Fitting a minibinder to a HicB family protein

A tryptophan flanked by charged side chains marks one end of this binding site, and from there a strip of leucines, valines, isoleucines and phenylalanines runs across neighbouring helices. The target is a putative HicB family RNase H-like nuclease from Rhizobium. Every structure and binding outcome here was predicted, with nothing measured in the lab.

Target sequence: MAKKQLVKDQDKFIVRLPPGMRERIKEKADRAGMSMNEAVVYCLEQFFPAPATFQDRVDSLAEKVAALKRGSDLEAQVDEITDMIESTLREIANDKIAVTAGFAEKVARRVEEWDIEDYERAQDRPFDVEAAPGDPFDD

Starting binder: DEVRRFAEVFAEFLAEYPGPRGRKYRRLLSILIDSGNPDLKEAFLSAFREHADRETFEAYARSLS

The predicted pose of the binder on its target:
């Protein structure tokens, strides 16, 4: 579904470009294997990004899960997907991604519980970053 | 709609790689299972059953008890 909107079916407006810019756009588009229109839209999305939506995040996760393959890169791919899921949940908890109020409350509660657990664990056992190996007082 | 689809994507991910994943995975899973929303839990289990073989599903279902 994501790629079924044809260029002719999209909004359009006319822009006048400074001398030389059209050629620079074409050169970059050719290098990237895209049309001039696609290259311009890509640049505009970098400067005027649509707000992140939960659906966009779910779509990205679904694509990565579908692309999973067995092999030497498997653990890296699993780690990436796991990190994406956690990042999405934390953005929901921080109101960066809009979801239903019930789901947002549930996510925020869980994230808070995780942060409390991590804080308490740090109090009982120093992080590896402090590098206090063989602490005889700490089990 | 998007929450249900999230549960389904997460279920597909776990079905593909069902082994133990430590505390981080259990935390992520608890959002779906321990939410108090039976529709989310059912969406997750339905999708997981659809993507996992029977042996994997039964082992995982036991670990949720």
């Amino acid at each position: 579904m994501a790629k079924k909107q044809l260029v002719k079916d999209q909004d359009k407006f006319i822009v006048r470009l400074p001398p030389g810019m059209r050629e620079r756009i074409k050169e970059k588009a050719d290098r990237a294997g895209m049309s001039m229109n696609e290259a311009v839209v890509y640049c505009l999305e970098q400067f005027f990004p649509a707000p992140a939506t939960f659906q966009d995040r779910v779509d990205s996760l679904a694509e990565k899960v579908a692309a999973l393959k067995r092999g030497s890169d498997l653990e890296a791919q699993v780690d990436e997907i796991t990190d994406m899921i956690e990042s999405t949940l934390r953005e929901i908890a921080n109101d960066k991604i809009a979801v239903t109020a019930g789901f947002a409350e549930k996510v925020a509660r869980r994230v808070e519980e995780w942060d409390i657990e991590d804080y308490e664990r740090a109090q009982d056992r120093p992080f590896d970053v402090e590098a206090a190996p063989g602490d005889p007082f700490d089990d | 709609d998007e929450v249900r689809r999230f549960a389904e994507v997460f279920a597909e991910f776990l079905a593909e790689y069902p082994g133990p994943r430590g505390r981080k995975y259990r935390r992520l899973l608890s959002i779906l299972i321990d939410s108090g929303n039976p529709d989310l839990k059912e969406a997750f289990l339905s999708a997981f059953r659809e993507h996992a073989d029977r042996e994997t599903f039964e082992a995982y279902a036991r670990s949720l008890s």

The 65-residue binder began with its first two helices against the target. A script chose the replacements, and each mutant was compared with the parent, meaning the best design up to that point.

1. The first mutant changed binder Glu16 to Arg and Ile31 to Val. Glu16 had grazed target Arg70, while Ile31 lay against target Leu89, Phe103, Val107, Arg110 and Trp114. Predicted binding was stronger, and this became the parent. Arg16 hydrogen-bonded to the target backbone at Val65, Ala66 and Leu68, and Val31 kept its neighbours except Val107. Arginine's long reach to backbone carbonyls may have helped, though neither replacement was tested alone.

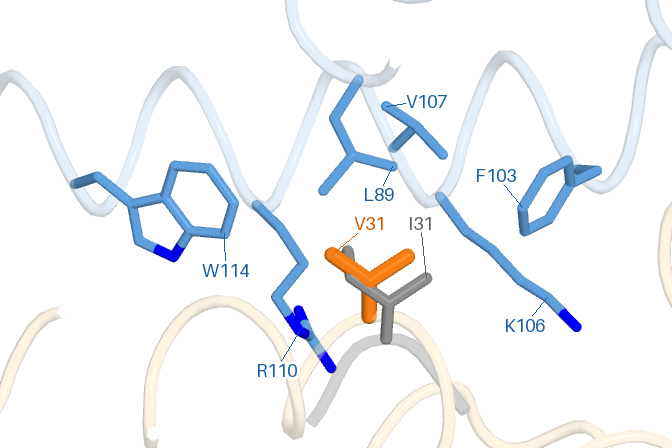
Ile31 to Val near target Leu89, Phe103 and Trp114, with the old side chain gray, the new one orange and target residues blue. Each close-up shows one of several predicted models, with close polar atoms joined by dashes; the description keeps to bonds found in a majority of the models.

2. Next came binder Glu2 to Lys, Glu12 to Ala, Phe13 to Leu and Arg23 to Gln. On the target, Glu2 had touched Phe54 and Gln55, Glu12 Val65, and Arg23 the like-charged Arg121; Phe13 had nestled among Val65, Leu68, Val78, Ile81 and Ile85. The combination was predicted to impair binding severely, leaving no reliable pose. One suspect is Leu13, which may underfill that broad hydrophobic patch.

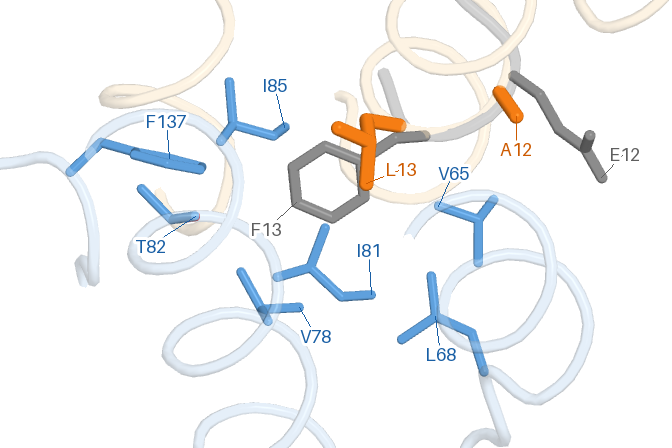
Phe13 to Leu and Glu12 to Ala, overlaid on the parent's pose near target Val65, Leu68 and Ile81.

3. Binder Glu12, resting on target Val65, became Asp, and Ser35, at the fringe of target Lys106 and Arg110, became Met. Predicted binding was essentially unchanged, so the parent stayed. Asp12 still touched target Val65 and Met35 reached target Phe103, but binder Val3 left target Phe54. Gains and losses may have cancelled.

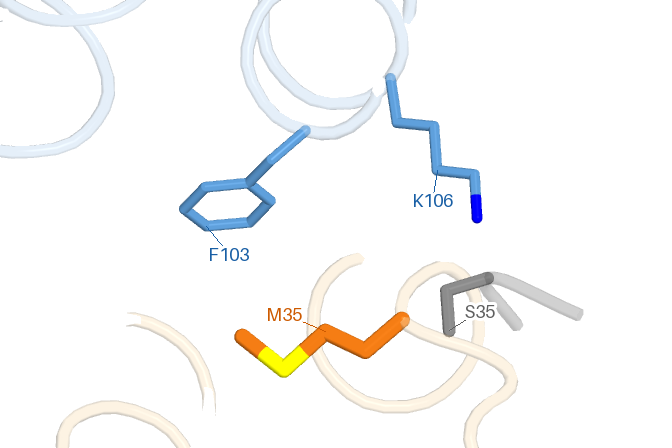
Ser35 to Met near target Phe103 and Lys106, with the parent overlaid on the new pose.

4. This mutant took binder Lys24 to Arg and Leu28 to His. Lys24 had leaned on target Thr82 and paired with Glu86, and Leu28 had touched target Thr82, Ile85, Glu86 and Trp114. The pair was predicted to stabilize the complex and was carried forward. Arg24 moved its salt bridge to target Asp83, while His28 packed against target Ile85 and Leu89 and hydrogen-bonded to Glu86. Histidine probably suits this border between oily and acidic surface, since its ring can both pack and donate a hydrogen bond.

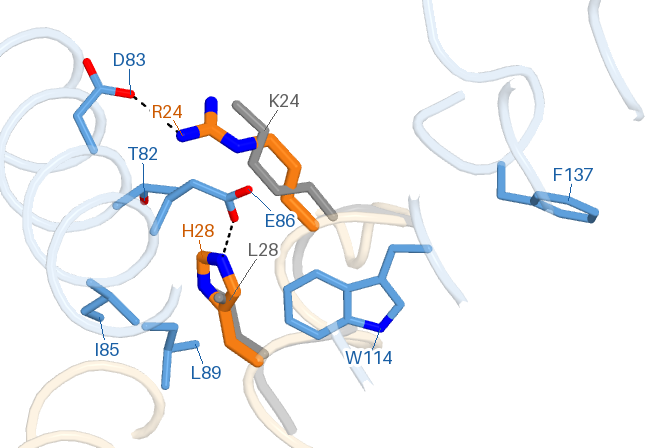
Leu28 to His and Lys24 to Arg beside target Thr82, Asp83, Ile85 and Glu86.

5. The binder then received Val9 to Tyr, Arg16 to Trp, Arg23 to Asp and Arg27 to Asp. Val9 had sat on target Leu61 and Ala62, Arg16 had bonded to the target backbone, and Arg23 had neighboured target Arg121. Arg27 had lain on target Trp114, forming salt bridges with Glu117 and Asp118. Predicted binding was far weaker, and the mutant could not be placed with confidence. Tyr9 may have been too bulky, and Asp27 would have set an acid against the target's acids.

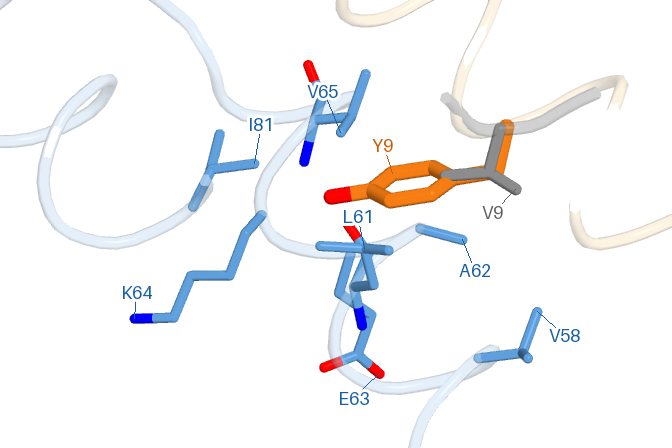
Val9 to Tyr, overlaid on the parent's pose near target Leu61, Ala62 and Val65.

6. Binder Phe13 went to Glu and Asp34 to Pro. The ring had covered the target patch around Val65 and Ile81, and Asp34 had held target Arg110 by a salt bridge and a backbone hydrogen bond. These replacements were predicted to destabilize the complex greatly, and no dependable pose emerged. Either could be responsible: burying a carboxylate is costly, and proline can disrupt a helix.

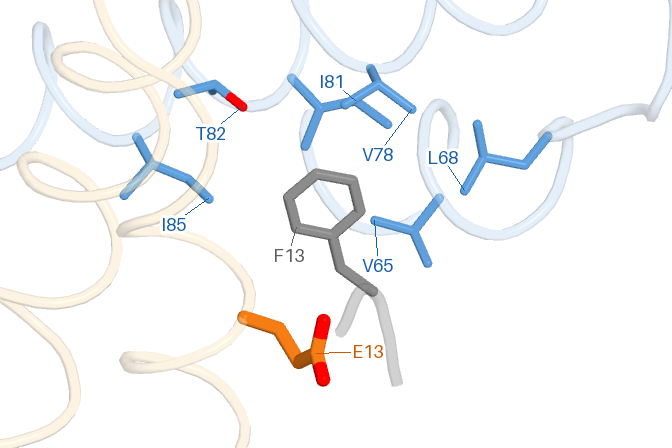
Phe13 to Glu, overlaid on the parent's pose among target Val65, Leu68, Val78 and Ile81.

7. Binder Arg5 to Leu, Glu12 to His and Tyr17 to Glu came together. On the target, Arg5 had touched Val58 and paired with Asp59, Glu12 had met Val65, and Tyr17 had covered Leu74 and Val78. Predicted binding was much weaker, with the binder's position uncertain. Losing a salt bridge while bringing charge to a hydrophobic surface is a plausible explanation.

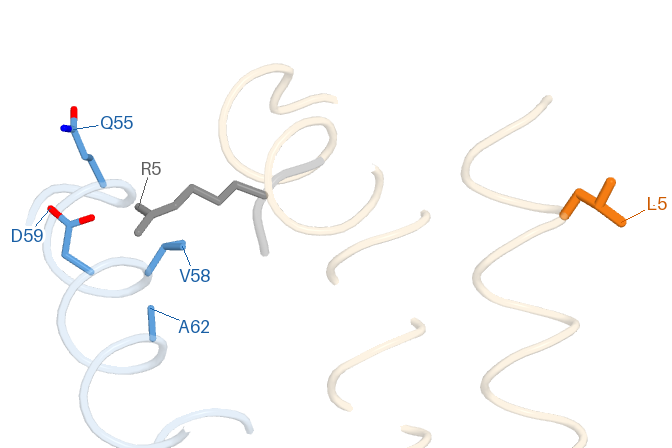
Arg5 to Leu, overlaid on the parent's pose near target Val58 and Asp59.

8. Binder Val9, on target Leu61 and Ala62, changed to Leu, and Arg23, beside target Arg121, changed to Asp. The mutant was predicted to impair binding and was dropped. Leu9 added target Val58 to its contacts, Asp23 found no lasting partner, and binder His28 lost its hydrogen bond to target Glu86. Extra packing and the removal of a like-charge pair thus brought no net benefit, perhaps because leucine nudged the helix out of place.

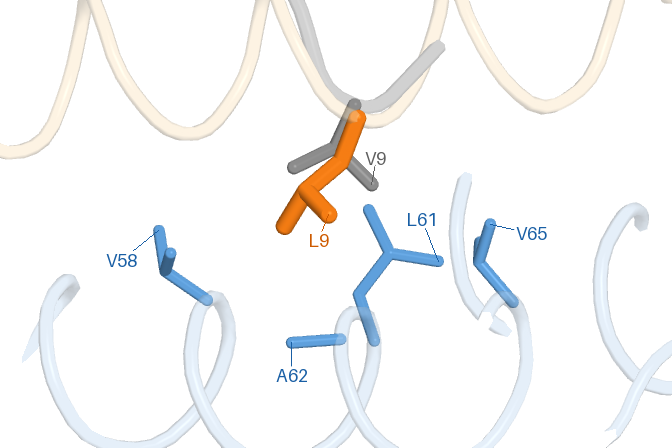
Val9 to Leu against target Val58, Leu61, Ala62 and Val65.

9. Two binder glutamates were shortened: Glu2 to Asp, next to target Phe54 and Gln55, and Glu12 to Asp, next to target Val65. Predicted binding held about level, and the parent was retained. Both aspartates kept the same neighbours, suggesting that the acid's length mattered little at these positions.

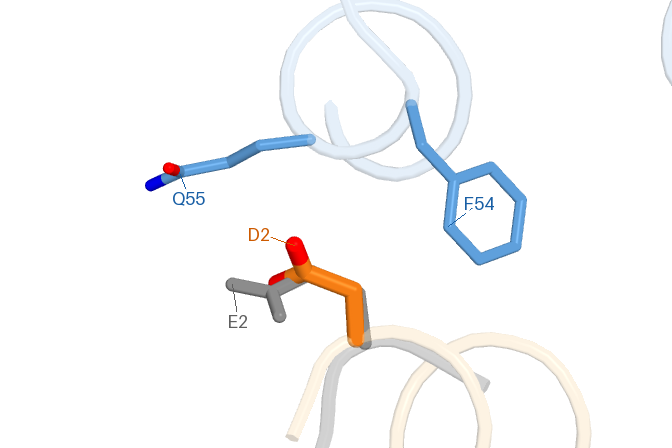
Glu2 to Asp beside target Phe54 and Gln55.

10. The next mutant combined binder Glu2 to Ala, Val3 to Leu and Phe57 to Tyr. Glu2 had touched target Phe54 and Gln55, Val3 had met target Phe54 and Phe103, and Phe57 had no regular contact with the target. The set was predicted to improve binding, making it the new parent. None of the three changed partners. Leu3 may have filled the space by the target's rings more fully, and Ala2 removed a charge beside one of them.

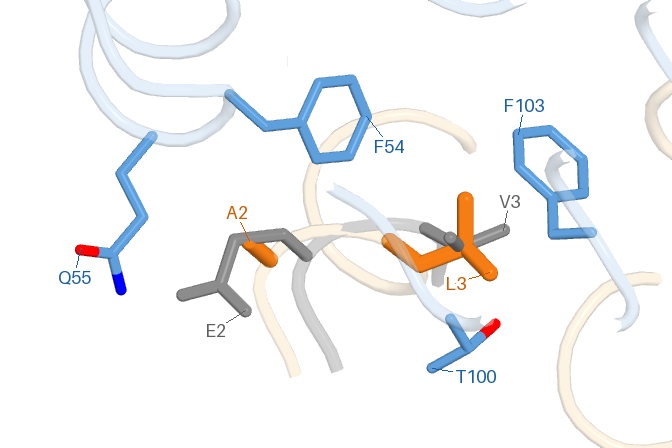
Glu2 to Ala and Val3 to Leu near target Phe54, Gln55 and Phe103.

11. Binder Ala2, by target Phe54 and Gln55, became Leu, while Phe6, surrounded by target Phe54, Val58, Leu61 and Leu89, became Lys. The predicted complex was strongly destabilized and had no trustworthy pose. Lys6 is the likelier cause, since it would put a charge in the hydrophobic heart of the interface.

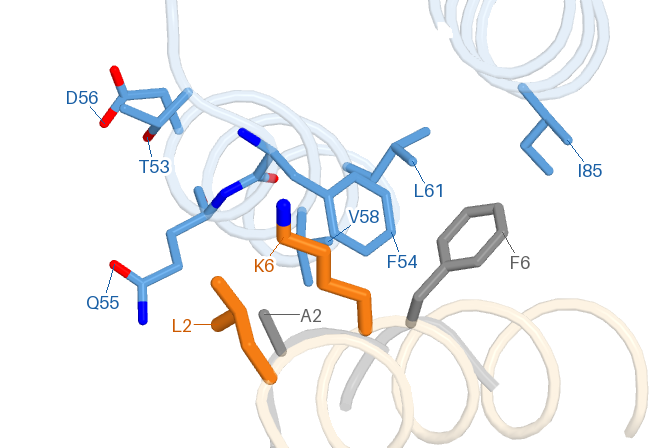
Phe6 to Lys and Ala2 to Leu, overlaid on the parent's pose near target Phe54, Val58 and Leu61.

12. Binder Val9 to Ala was paired with Gly36 to Glu. Val9 had packed against target Leu61, Ala62 and Val65, whereas Gly36, in a loop, only brushed target Lys106. Predicted binding was far weaker. Ala9 no longer reached target Val65, Glu36 stayed peripheral, and binder His28 and Asp34 lost hydrogen bonds to target Glu86 and Arg110. Alanine may have left a gap, or the loop may have needed glycine's flexibility.

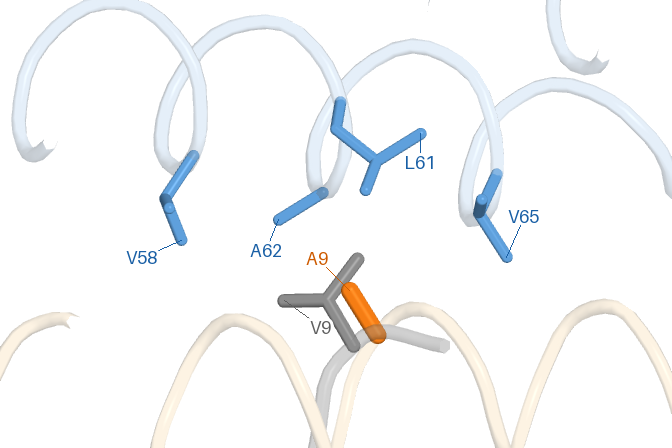
Val9 to Ala facing target Val58, Leu61, Ala62 and Val65.

13. Here the binder took Pro18 to Gly, Gly22 to Asn, Asn37 to Asp and Leu64 to Phe. Pro18 had skimmed target Arg70, and the others had no persistent target contact. The mutant was predicted to stabilize the complex and replaced the parent. No new side chain engaged the target steadily, although binder Tyr25 gained target Thr82 and His28 gained target Trp114. The contacts leave the result largely unexplained; the binder's own shape may have shifted.

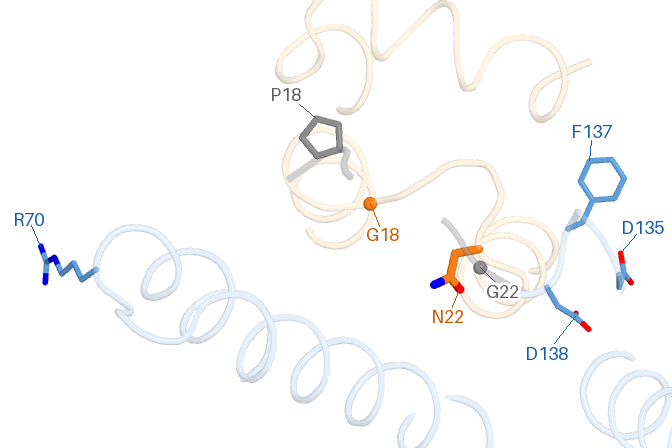
Gly22 to Asn and Pro18 to Gly, shown with target Arg70, Asp135, Phe137 and Asp138.

14. Binder Phe13 to Arg, Arg27 to Met, Ser30 to Tyr and Gly36 to Tyr followed. Phe13 had filled its hydrophobic patch, Arg27 had engaged target Trp114, Glu117 and Asp118, and Ser30 and Gly36 had lightly touched target Arg110 and Lys106, respectively. Together they were predicted to impair binding drastically, with no convincing pose. Arg13 probably suited the oily surface poorly, and Met27 could not form salt bridges.

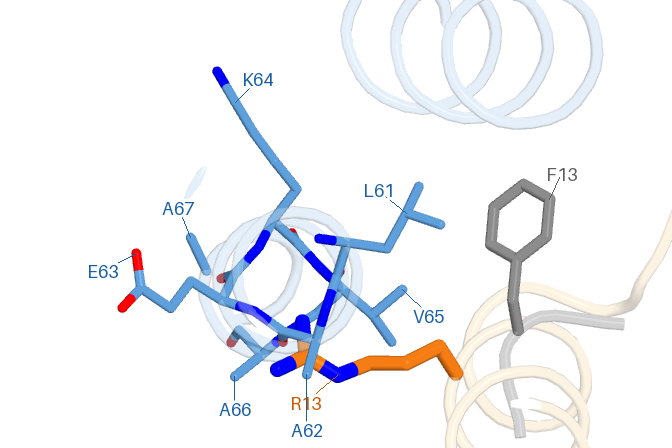
Phe13 to Arg, overlaid on the parent's pose near target Leu61, Ala62 and Val65.

15. Binder Arg27 went to Val and Ser35 to Asp. Arg27 had spanned target Trp114, Glu117 and Asp118, and Ser35 had made a backbone hydrogen bond with target Lys106. Predicted binding was weaker, and the parent stood. Val27 packed against target Leu89, Arg110 and Trp114, and Asp35 paired with target Arg109 and Arg110. These gains apparently failed to offset losing the arginine's salt bridges and binder His28's hydrogen bond to target Glu86.

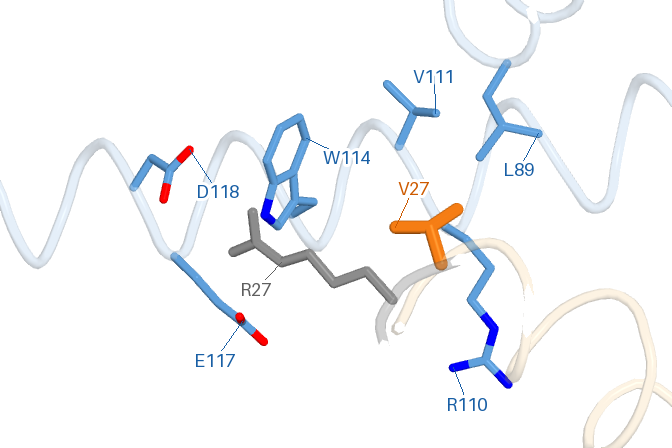
Arg27 to Val near target Arg110, Trp114, Glu117 and Asp118.

16. Binder Ser35, with its backbone bond to target Lys106, became Thr, and Phe48, which had no stable target contact, became Val. This pair was predicted to improve binding and was kept. Thr35 touched target Phe103, while binder Asn22 and Ser30 gained hydrogen bonds to target Thr82 and Arg110. Met35 had also reached that ring without a net gain, so threonine's compact shape or repacking around binder Val48 may have mattered more.

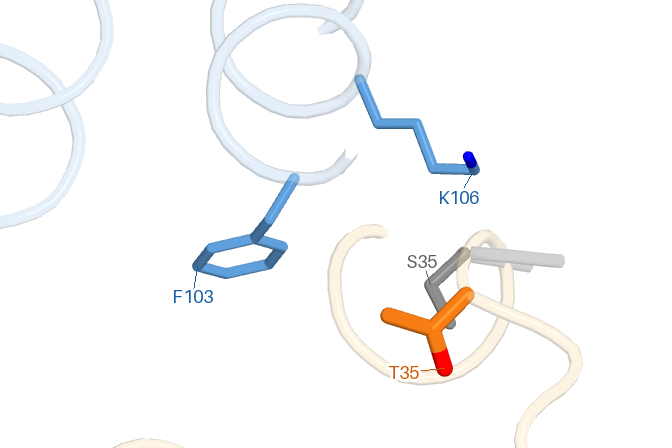
Ser35 to Thr beside target Phe103 and Lys106.

17. Binder Arg4 changed to Ala and Pro20 to Leu; neither had consistently touched the target. Predicted binding was about the same, and the replacements were not kept. Both new residues also stayed clear of the interface, and binder Tyr25 took over from Asn22 in hydrogen-bonding to target Thr82, probably an even trade.

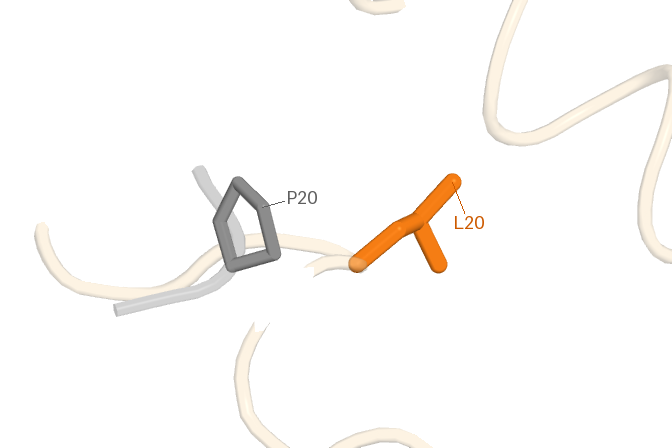
Pro20 to Leu, with the parent overlaid on the new pose and no target residue near enough to draw.

The best design overall was mutant 16, which also inherited the replacements of mutants 1, 4, 10 and 13. Its predicted binding was far stronger than the starting binder's, and its interface was modelled with confidence.

Final binder: DALRRFAEVFAEFLARYGGPRNRRYRRHLSVLIDTGDPDLKEAFLSAVREHADRETYEAYARSFS

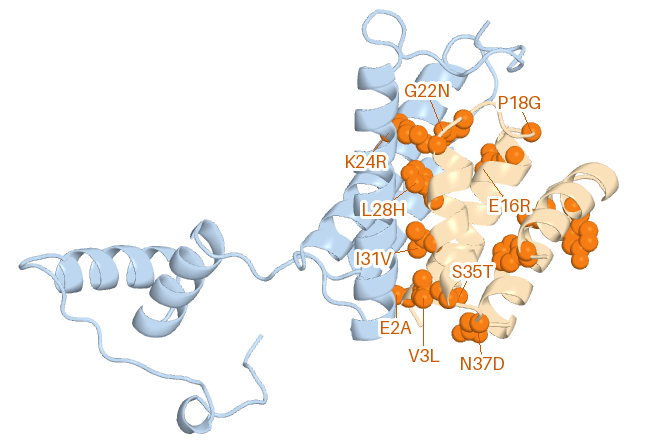
The final complex, with the target pale blue, the binder pale orange and side chains that differ from the start as orange spheres.

Because replacements always came in groups, the lessons for single positions are inferences. Along the binder's first helix, the predictions favored a hydrophobic face: Leu3 against target Phe54 and Phe103, Phe6 against target Val58 and Leu61, and Phe10 and Phe13 over the patch around target Ile85. Binder position 9 appeared to want valine, as mutants with smaller or larger residues all lost ground. At the margins, the favored binder kept Arg5 for target Asp59, Arg16 near the target's Arg70 loop and Tyr17 on target Leu74.

Along the second helix, the predictions favored matched charges around a small hydrophobic centre. Binder Arg24 and His28 served target Asp83 and Glu86, Arg27 lay on target Trp114 while reaching Glu117 and Asp118, and Asp34 paired with target Arg110. Compact binder Val31 and Thr35 fitted against target Phe103.

The predictions argued against charges at binder positions 6, 13 and 17, proline at 34, and giving up the arginines at 5 and 27, even when a replacement brought new contacts of its own.